User: What surface does this nanobody cover on its target, an addiction module antitoxin from Pseudomonadota?

Target: MKLAWTRRALNDLRRIADHIAADNPTAARALVEDIRPRAMNLQRFPLIGRIGGYQDTRELVVHKNYLLTYRLRGDEVQVLQVWHAAQRRR

Starting nanobody: EVQLVESGGGLVQAGDSLRLSCTASGRISSDSYVAWFRQAPGKEREFVSVILLSDGSADYADSVRGRFSISADSAKNTVYLQMNSLKPEDTAVYYCAVAEDFNTFLDDYKKGNLHWGQGTQVTVSS

A model of the two together, with the target as the first chain:
């Protein structure tokens, strides 16, 4: 399947990385370098995420305390949000 | 420490079915993934199927999709692999393993860090 990032998901990733980078640029880069390839695993394994809180969504842990919310539409896996587990998507 | 034991293998004819079991010796977290791998003689160990214990979410390698079905019985601490329409190409030793998340599982697999049991032999003759 194809992997697509929504504008919100890309903004989430950028915001999280920028927040961490203010104090620790190395950790921010490591987080992005973990998240992108792990999201790409959904191209091969689109059904491995747990059932999400919204209908037709799934959640995948992609870094310690960070999750993706995604859905399947046609031949696409659509990443909808990236968020910290303690904050639970809001 | 949790130990996993594979069973249910055997010698069958092409087109037959078998059901493999992966039984845990102790508690496995419901947030864990349990996966089946297989290794044919002279080949690398390959992924077969995976299940998330908390909600039954499952996925399969393309070579077995539509023929194999993975399920869990939490009361028995057991994960099953139902293998239908078996082919000679399915001949292998089958192994199960457990991890807290799928990405850790894939990382450990790539690094050779997974702990494998004895497995259960499946032989499919023409």
């Amino acid at each position: 399947m194809k992997l697509a990032w929504t504008r919100r998901a890309l903004n989430d990733l950028r915001r999280i990385a920028d927040h961490i980078a203010a104090d620790n640029p190395t950790a921010a880069r490591a987080l992005v370098e973990d998240i992108r390839p792990r999201a790409m695993n959904l191209q091969r394994f689109p059904l491995i995420g747990r059932i999400g809180g919204y209908q037709d969504t799934r959640e995948l842990v992609v870094h310690k305390n960070y999750l993706l919310t995604y859905r399947l539409r046609g031949d696409e896996v659509q990443v909808l949000q990236v968020w910290h587990a303690a904050q639970r998507r809001r | 420490e949790v130990q996993l034991v594979e069973s249910g293998g055997g010698l069958v004819q092409a087109g037959d079915s078998l059901r493999l079991s992966c039984t845990a010796s102790g508690r496995i977290s419901s947030d864990s993934y349990v996966a089946w791998f297989r290794q044919a003689p002279g080949k690398e160990r390959e992924f077969v199927s995976v299940i998330l214990l908390s909600d039954g979410s499952a996925d399969y390698a393309d070579s077995v999709r539509g023929r194999f079905s993975i399920s869990a019985d939490s009361a028995k601490n057991t994960v099953y692999l139902q293998m239908n329409s078996l082919k000679p190409e399915d001949t292998a030793v089958y192994y199960c393993a457990v991890a807290e998340d799928f990405n850790t599982f894939l990382d450990d697999y790539k690094k050779g860090n997974l702990h494998w049991g004895q497995g259960t032999q499946v032989t499919v003759s023409s």

Advisor: It covers the target's loop from Phe45 to Ile51, with helical residues Arg38 and Asn41 and strand residues including Arg58 and Val61. The binder's CDR1 and CDR2 mainly meet the loop, while CDR3 also reaches the helix. Numbering is sequential along each chain and follows no antibody scheme.

None of these binders has been made or assayed, so all structures and binding effects are predictions. Each variant is compared with the template, the best design so far.

User: What does L52V do in CDR2?

Advisor: Predicted binding is greatly reduced. The binder's Leu52 rests against target Arg50, and with valine there is no reliable placement of the nanobody. Valine is shorter and branches nearer the backbone, so it may fail to reach the arginine.

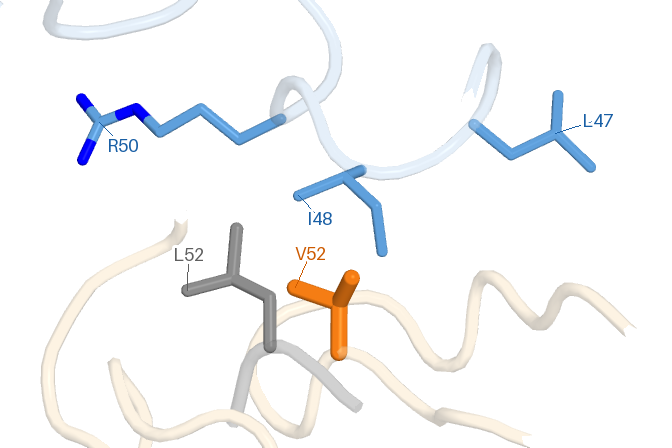
L52V is shown near target Leu47, Ile48 and Arg50, with the old side chain gray, the new one orange and target residues blue. The close-ups each come from a single predicted structure, whose polar contacts are dashed; the description keeps to bonds found in a majority of the models.

User: And S57T, in the same loop?

Advisor: The modelled interaction gets weaker. Binder Ser57 hydrogen-bonds to target Arg58, whereas threonine only grazes that residue and target Leu47. The hydroxyl is still there, but the added methyl group may turn it away from its partner.

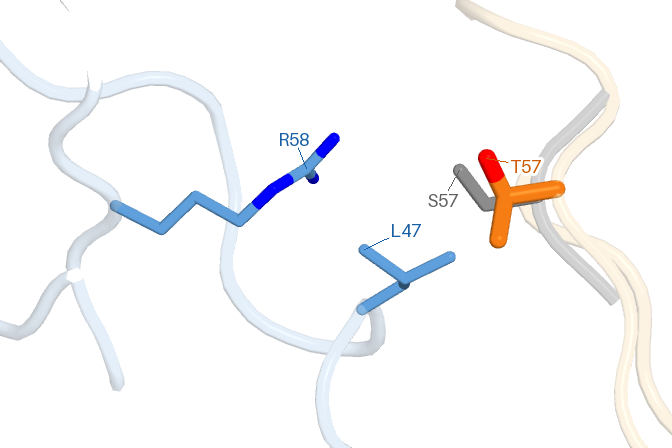
S57T is shown with target Leu47 and Arg58, the old binder laid onto the new pose.

User: How about Y33I in CDR1?

Advisor: By the model, this variant is far less likely to bind. Binder Tyr33 lies against target Ile48 and hydrogen-bonds to its backbone. Isoleucine has neither the reach nor the hydroxyl, which could explain why no convincing complex emerges.

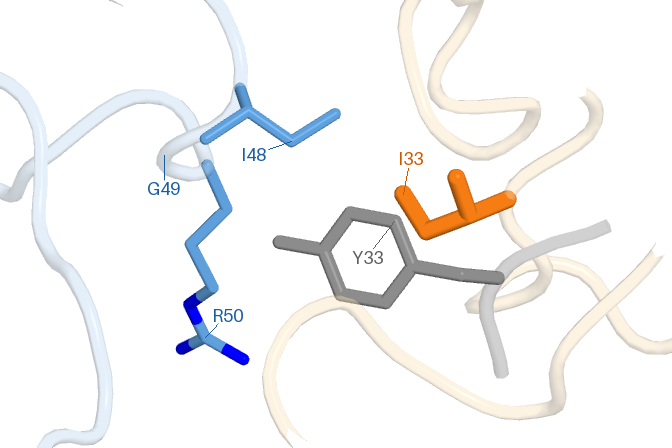
Y33I is shown beside target Ile48, Gly49 and Arg50.

User: What happens with S57G?

Advisor: Predicted binding drops sharply, and the binder's position becomes uncertain. Glycine has no side chain to replace the serine's hydrogen bond with target Arg58, and it may also loosen CDR2.

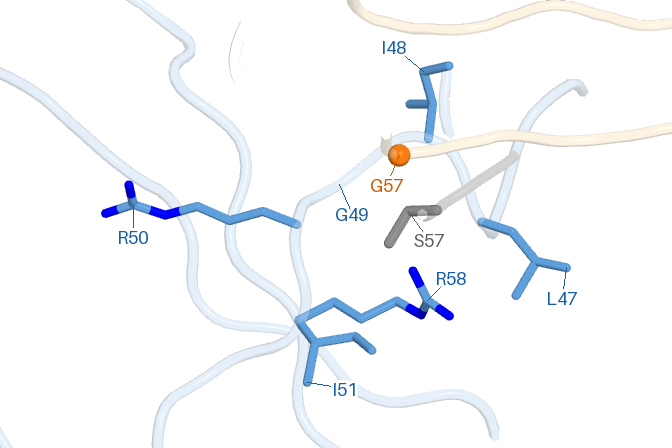
S57G is shown with target Leu47 through Ile51 and Arg58.

User: What about V50L together with A58D?

Advisor: The modelled interaction gets much weaker. In the template, binder Val50 just brushes target Ile48, and binder Ala58 brushes target Leu47. The variant has no dependable pose. Extra bulk or the new charge might disturb CDR2, but such light contacts don't explain the loss, and neither change can be singled out.

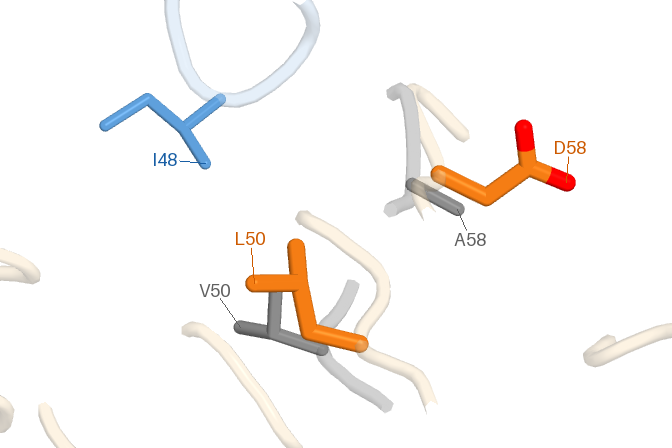
V50L and A58D are shown with target Ile48.

User: And V50Y with A58M, at those same positions?

Advisor: Predicted binding is reduced, though less severely than with the previous pair. Large side chains replace two small ones that skim target Ile48 and Leu47, and again the complex is uncertain. Crowding is possible, but size alone cannot explain why this bulkier pair costs less.

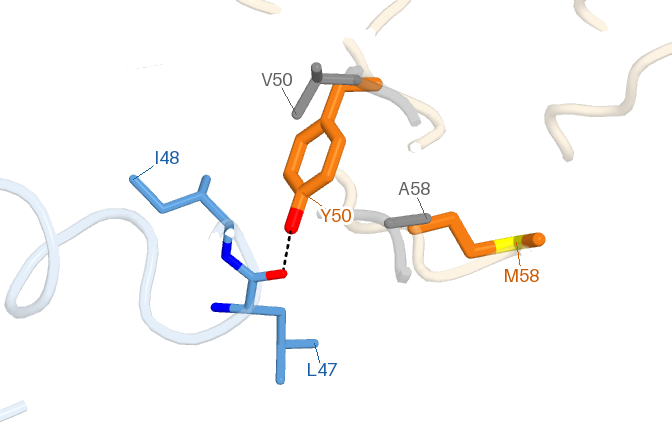
V50Y and A58M are shown near target Leu47 and Ile48.

User: What if V50I is paired with N103G in CDR3?

Advisor: Predicted binding is essentially unchanged, so the starting design remains the template. Binder Ile50 touches target Ile48 as lightly as valine does. Binder Asn103 leans on target Arg38 and hydrogen-bonds to target Asn41 and the Val61 backbone, while glycine keeps only a faint contact with Arg38. Binder Phe102 gains packing against target Asn41, which may compensate, or the lost bonds may contribute little.

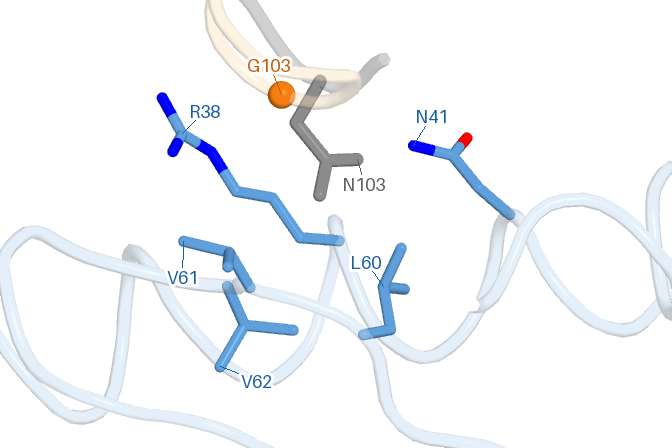
N103G is shown with target Arg38, Asn41, Leu60, Val61 and Val62.

User: How does F102G with D107T fare?

Advisor: The model makes it far less likely to bind. Binder Phe102 covers target Phe45 and Ile48, and binder Asp107 forms a salt bridge with target Arg38. The variant gives up both the ring and the charge and cannot be placed with confidence. Either loss could be responsible.

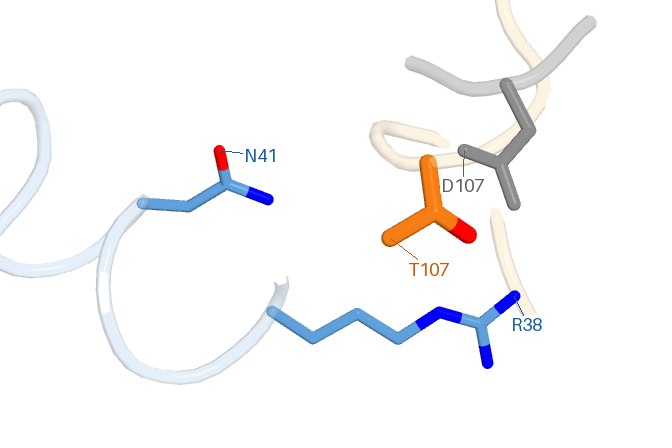
D107T is shown near target Arg38 and Asn41, the variant laid onto the earlier design's pose.

User: How does F102V with Y109W fare?

Advisor: Predicted binding is improved, and this variant becomes the template. Binder Val102 keeps the contact with target Ile48 and meets target Leu60 in place of Phe45. Binder Trp109 now lies against that phenylalanine, whereas Tyr109 has no steady target contact. Binder Phe105 also settles against target Phe45 and Ile48, and binder Asn103 trades its hydrogen bond to target Asn41 for one to Arg38.

CDR3 seems to cover the hydrophobic patch better by sharing it among several side chains, though the credit belongs to the two changes together.

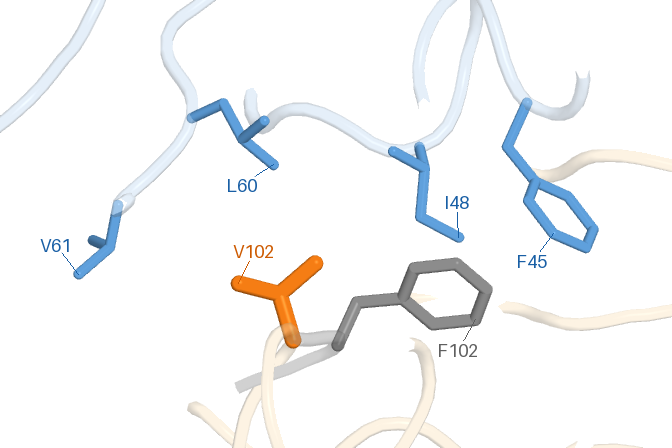
F102V is shown with target Phe45, Ile48, Leu60 and Val61.

User: On that template, what do S57Q and L106Y do?

Advisor: They greatly weaken the modelled interaction. Here binder Ser57 hydrogen-bonds to target Arg58 and the Gly49 backbone, while binder Leu106 sits against target Asn41 and Phe45. Both replacements are larger and may not fit, but without a trustworthy pose the cause stays open.

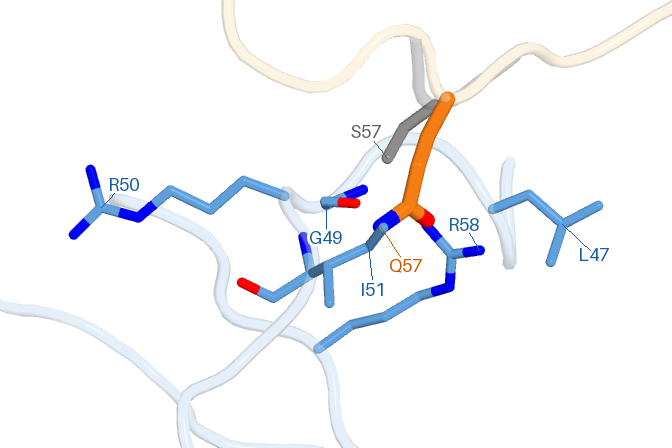
S57Q is shown near target Leu47, Gly49, Arg50, Ile51 and Arg58, the variant laid onto the earlier design's pose.

User: What about Y33H with D59F?

Advisor: Predicted binding falls steeply, leaving no well-defined complex. Binder Tyr33 contacts target Ile48 and bonds to its backbone. Binder Asp59 lies against target Phe45 and Leu47 and bonds to the Leu47 backbone. Histidine may be too short for the first hydrogen bond, and a phenylalanine side chain cannot make the second.

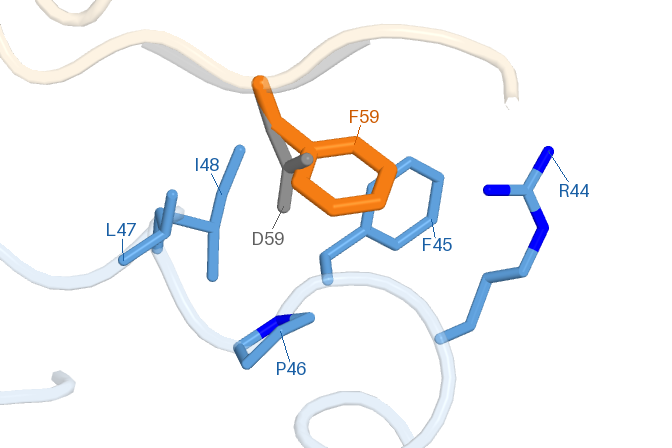
D59F is shown with target Arg44 through Ile48, the variant laid onto the earlier design's pose.

User: And D101N in CDR3?

Advisor: The modelled interaction gets stronger, so D101N joins F102V and Y109W in the template. Binder Asp101 has no steady target contact, and asparagine only grazes target Val61. Elsewhere, binder Asp107 gains a hydrogen bond to target Asn41. Binder Tyr33 and Val50 lose their packing against target Ile48, as does binder Val102 against target Leu60. These contacts don't readily explain the gain, though removing the charge may let CDR3 settle differently.

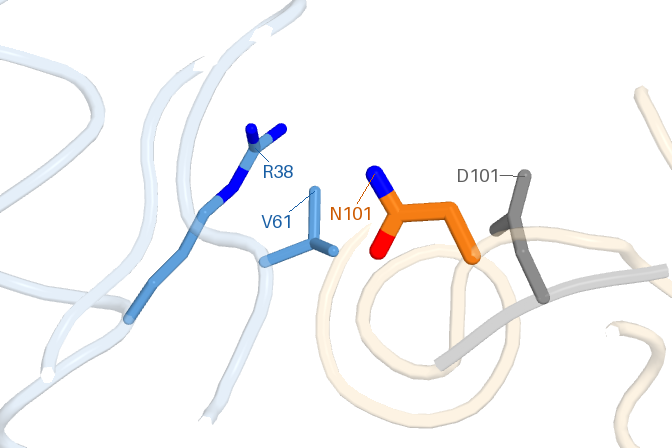
D101N is shown near target Arg38 and Val61.

User: What does D59I do?

Advisor: It makes binding much less likely, by the model. Binder Asp59 combines contact with target Phe45 and Leu47 with a hydrogen bond to the Leu47 backbone, and isoleucine yields no reliable pose. Despite its hydrophobic neighbours, this position appears to need aspartate's particular shape and polar tip.

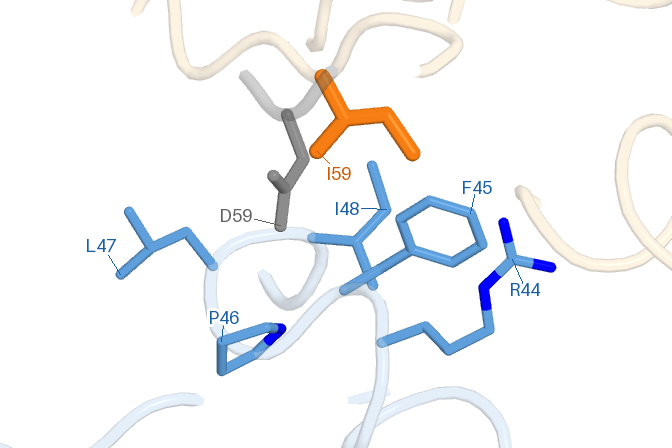
D59I is shown beside target Arg44 through Ile48.

User: How about D55L?

Advisor: Predicted binding is greatly reduced. Binder Asp55 nestles against target Arg50 and Ile51 and hydrogen-bonds to the Ile51 backbone. With leucine, the docking is uncertain. Leucine is similarly branched but nonpolar, so losing that bond, and a negative charge beside the arginine, is a plausible cause.

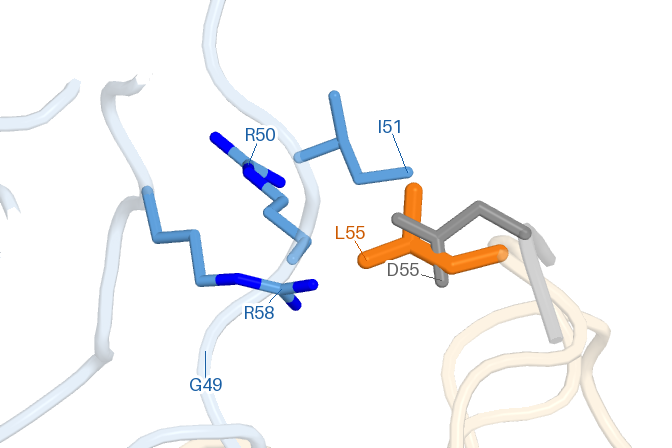
D55L is shown near target Gly49, Arg50, Ile51 and Arg58, the variant laid onto the earlier design's pose.

User: What happens with K111S?

Advisor: The modelled interaction stays about the same, and the change is not carried forward. Neither lysine nor serine at this CDR3 position makes a lasting contact with the target, which fits the lack of effect.

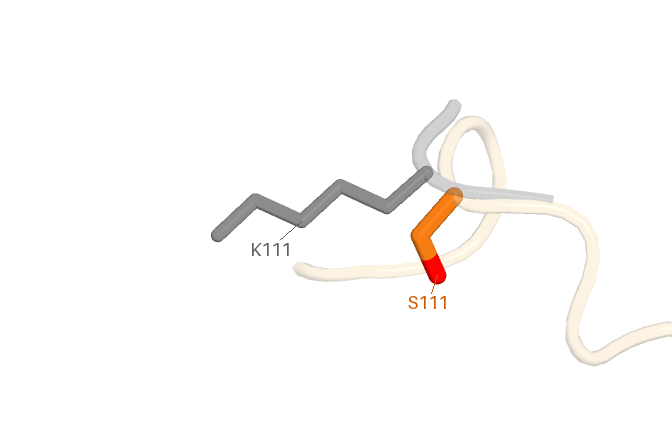
K111S is shown with no target residue close enough to be drawn.

User: And S57N?

Advisor: Predicted binding is much reduced. In place of the serine's hydrogen bond to target Arg58, asparagine makes only glancing contacts with target Leu47, Gly49, Ile51 and Arg58. Binder Asp55 also loses its bond to the target's Ile51 backbone, suggesting that the larger side chain unsettles this stretch of CDR2.

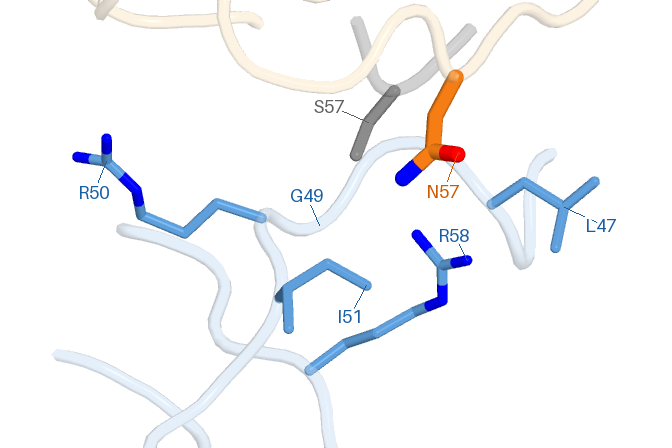
S57N is shown with target Leu47, Gly49, Arg50, Ile51 and Arg58.

User: What about N103Q combined with K111S?

Advisor: This variant is less likely to bind, by the model. Binder Gln103 keeps the asparagine's packing against target Arg38 and its bond to the Val61 backbone, and adds a hydrogen bond to Arg38. Binder Tyr33 and Val50 regain packing with target Ile48, and binder Val102 with target Leu60, but binder Asp107 loses its bond to target Asn41.

Binder Ser111 still has no steady contact and is about neutral alone, so N103Q is the likelier cause. Added contacts need not mean better predicted binding.

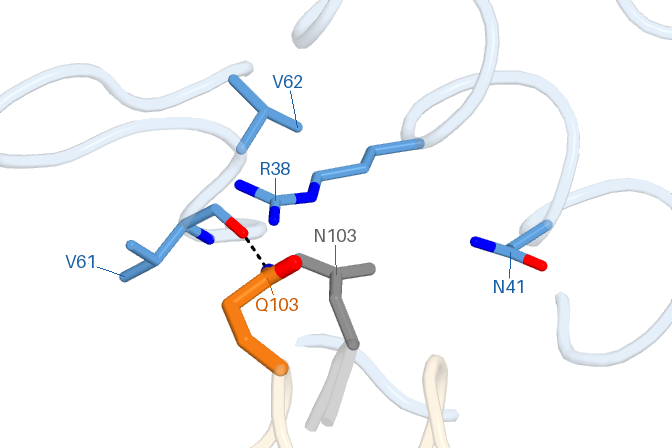
N103Q is shown near target Arg38, Asn41, Val61 and Val62.

User: How does Y33F with D59E fare?

Advisor: The modelled interaction becomes far weaker, with no credible placement of the binder. Phenylalanine lacks the hydroxyl that presumably links binder Tyr33 to the target's Ile48 backbone. Glutamate keeps the charge of binder Asp59 but may overshoot the target's Leu47 backbone. Both changes look conservative, and either or both could be responsible.

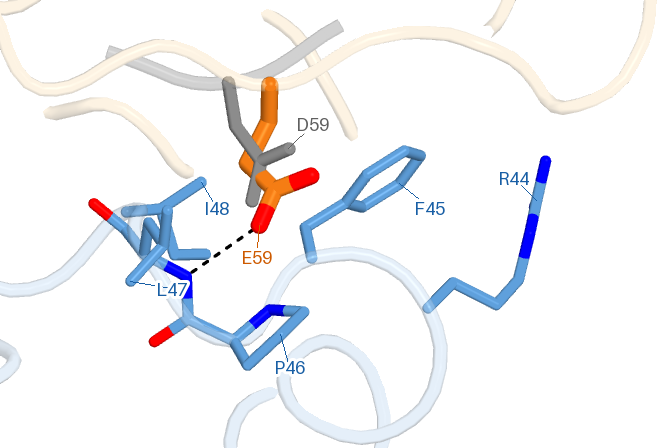
D59E is shown with target Arg44 through Ile48.

User: Which design comes out best overall?

Advisor: It is the template carrying D101N, F102V and Y109W, all in CDR3. Its predicted binding is greatly improved over the start, with moderate confidence in the modelled interface.

Final sequence: EVQLVESGGGLVQAGDSLRLSCTASGRISSDSYVAWFRQAPGKEREFVSVILLSDGSADYADSVRGRFSISADSAKNTVYLQMNSLKPEDTAVYYCAVAENVNTFLDDWKKGNLHWGQGTQVTVSS

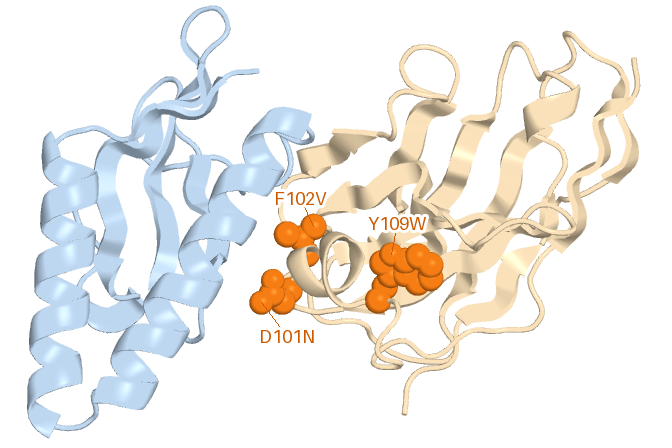
The whole final complex is shown with the target pale blue, the binder pale orange and the side chains that differ from the start as orange spheres.

User: So what does this target want from a binder?

Advisor: The predictions favor precisely sized polar side chains along the target's loop. Binder Tyr33, Asp55 and Asp59 hydrogen-bond to the backbone of target Ile48, Ile51 and Leu47, respectively. Beside them, binder Ser57 bonds to target Arg58, and binder Leu52 offers a nonpolar surface to target Arg50.

They also favor shared hydrophobic cover for target Phe45 and Ile48. Binder Val102 meets the isoleucine, while binder Leu106 and framework Phe47 meet the phenylalanine. Binder Trp109 is favored together with Val102, although its contact with target Phe45 is not among the final design's main ones. At the helix, polar and acidic groups suit the target: binder Asn103 lies against target Arg38 and bonds to the Val61 backbone, binder Asp107 bonds to target Asn41, and binder Asp108 forms a salt bridge with target Arg38. At binder position 101, neutral asparagine is preferred to aspartate.

The predictions argue against shortening binder Leu52, enlarging or removing the side chain of binder Ser57, and putting purely hydrophobic residues at binder positions 33, 55 or 59. Paired changes also warn against enlarging binder positions 50 and 58 together, or giving up both the nonpolar side chain at 102 and the charge at 107. Overall, they favor preserving the CDR1 and CDR2 contacts while refining the fit of CDR3.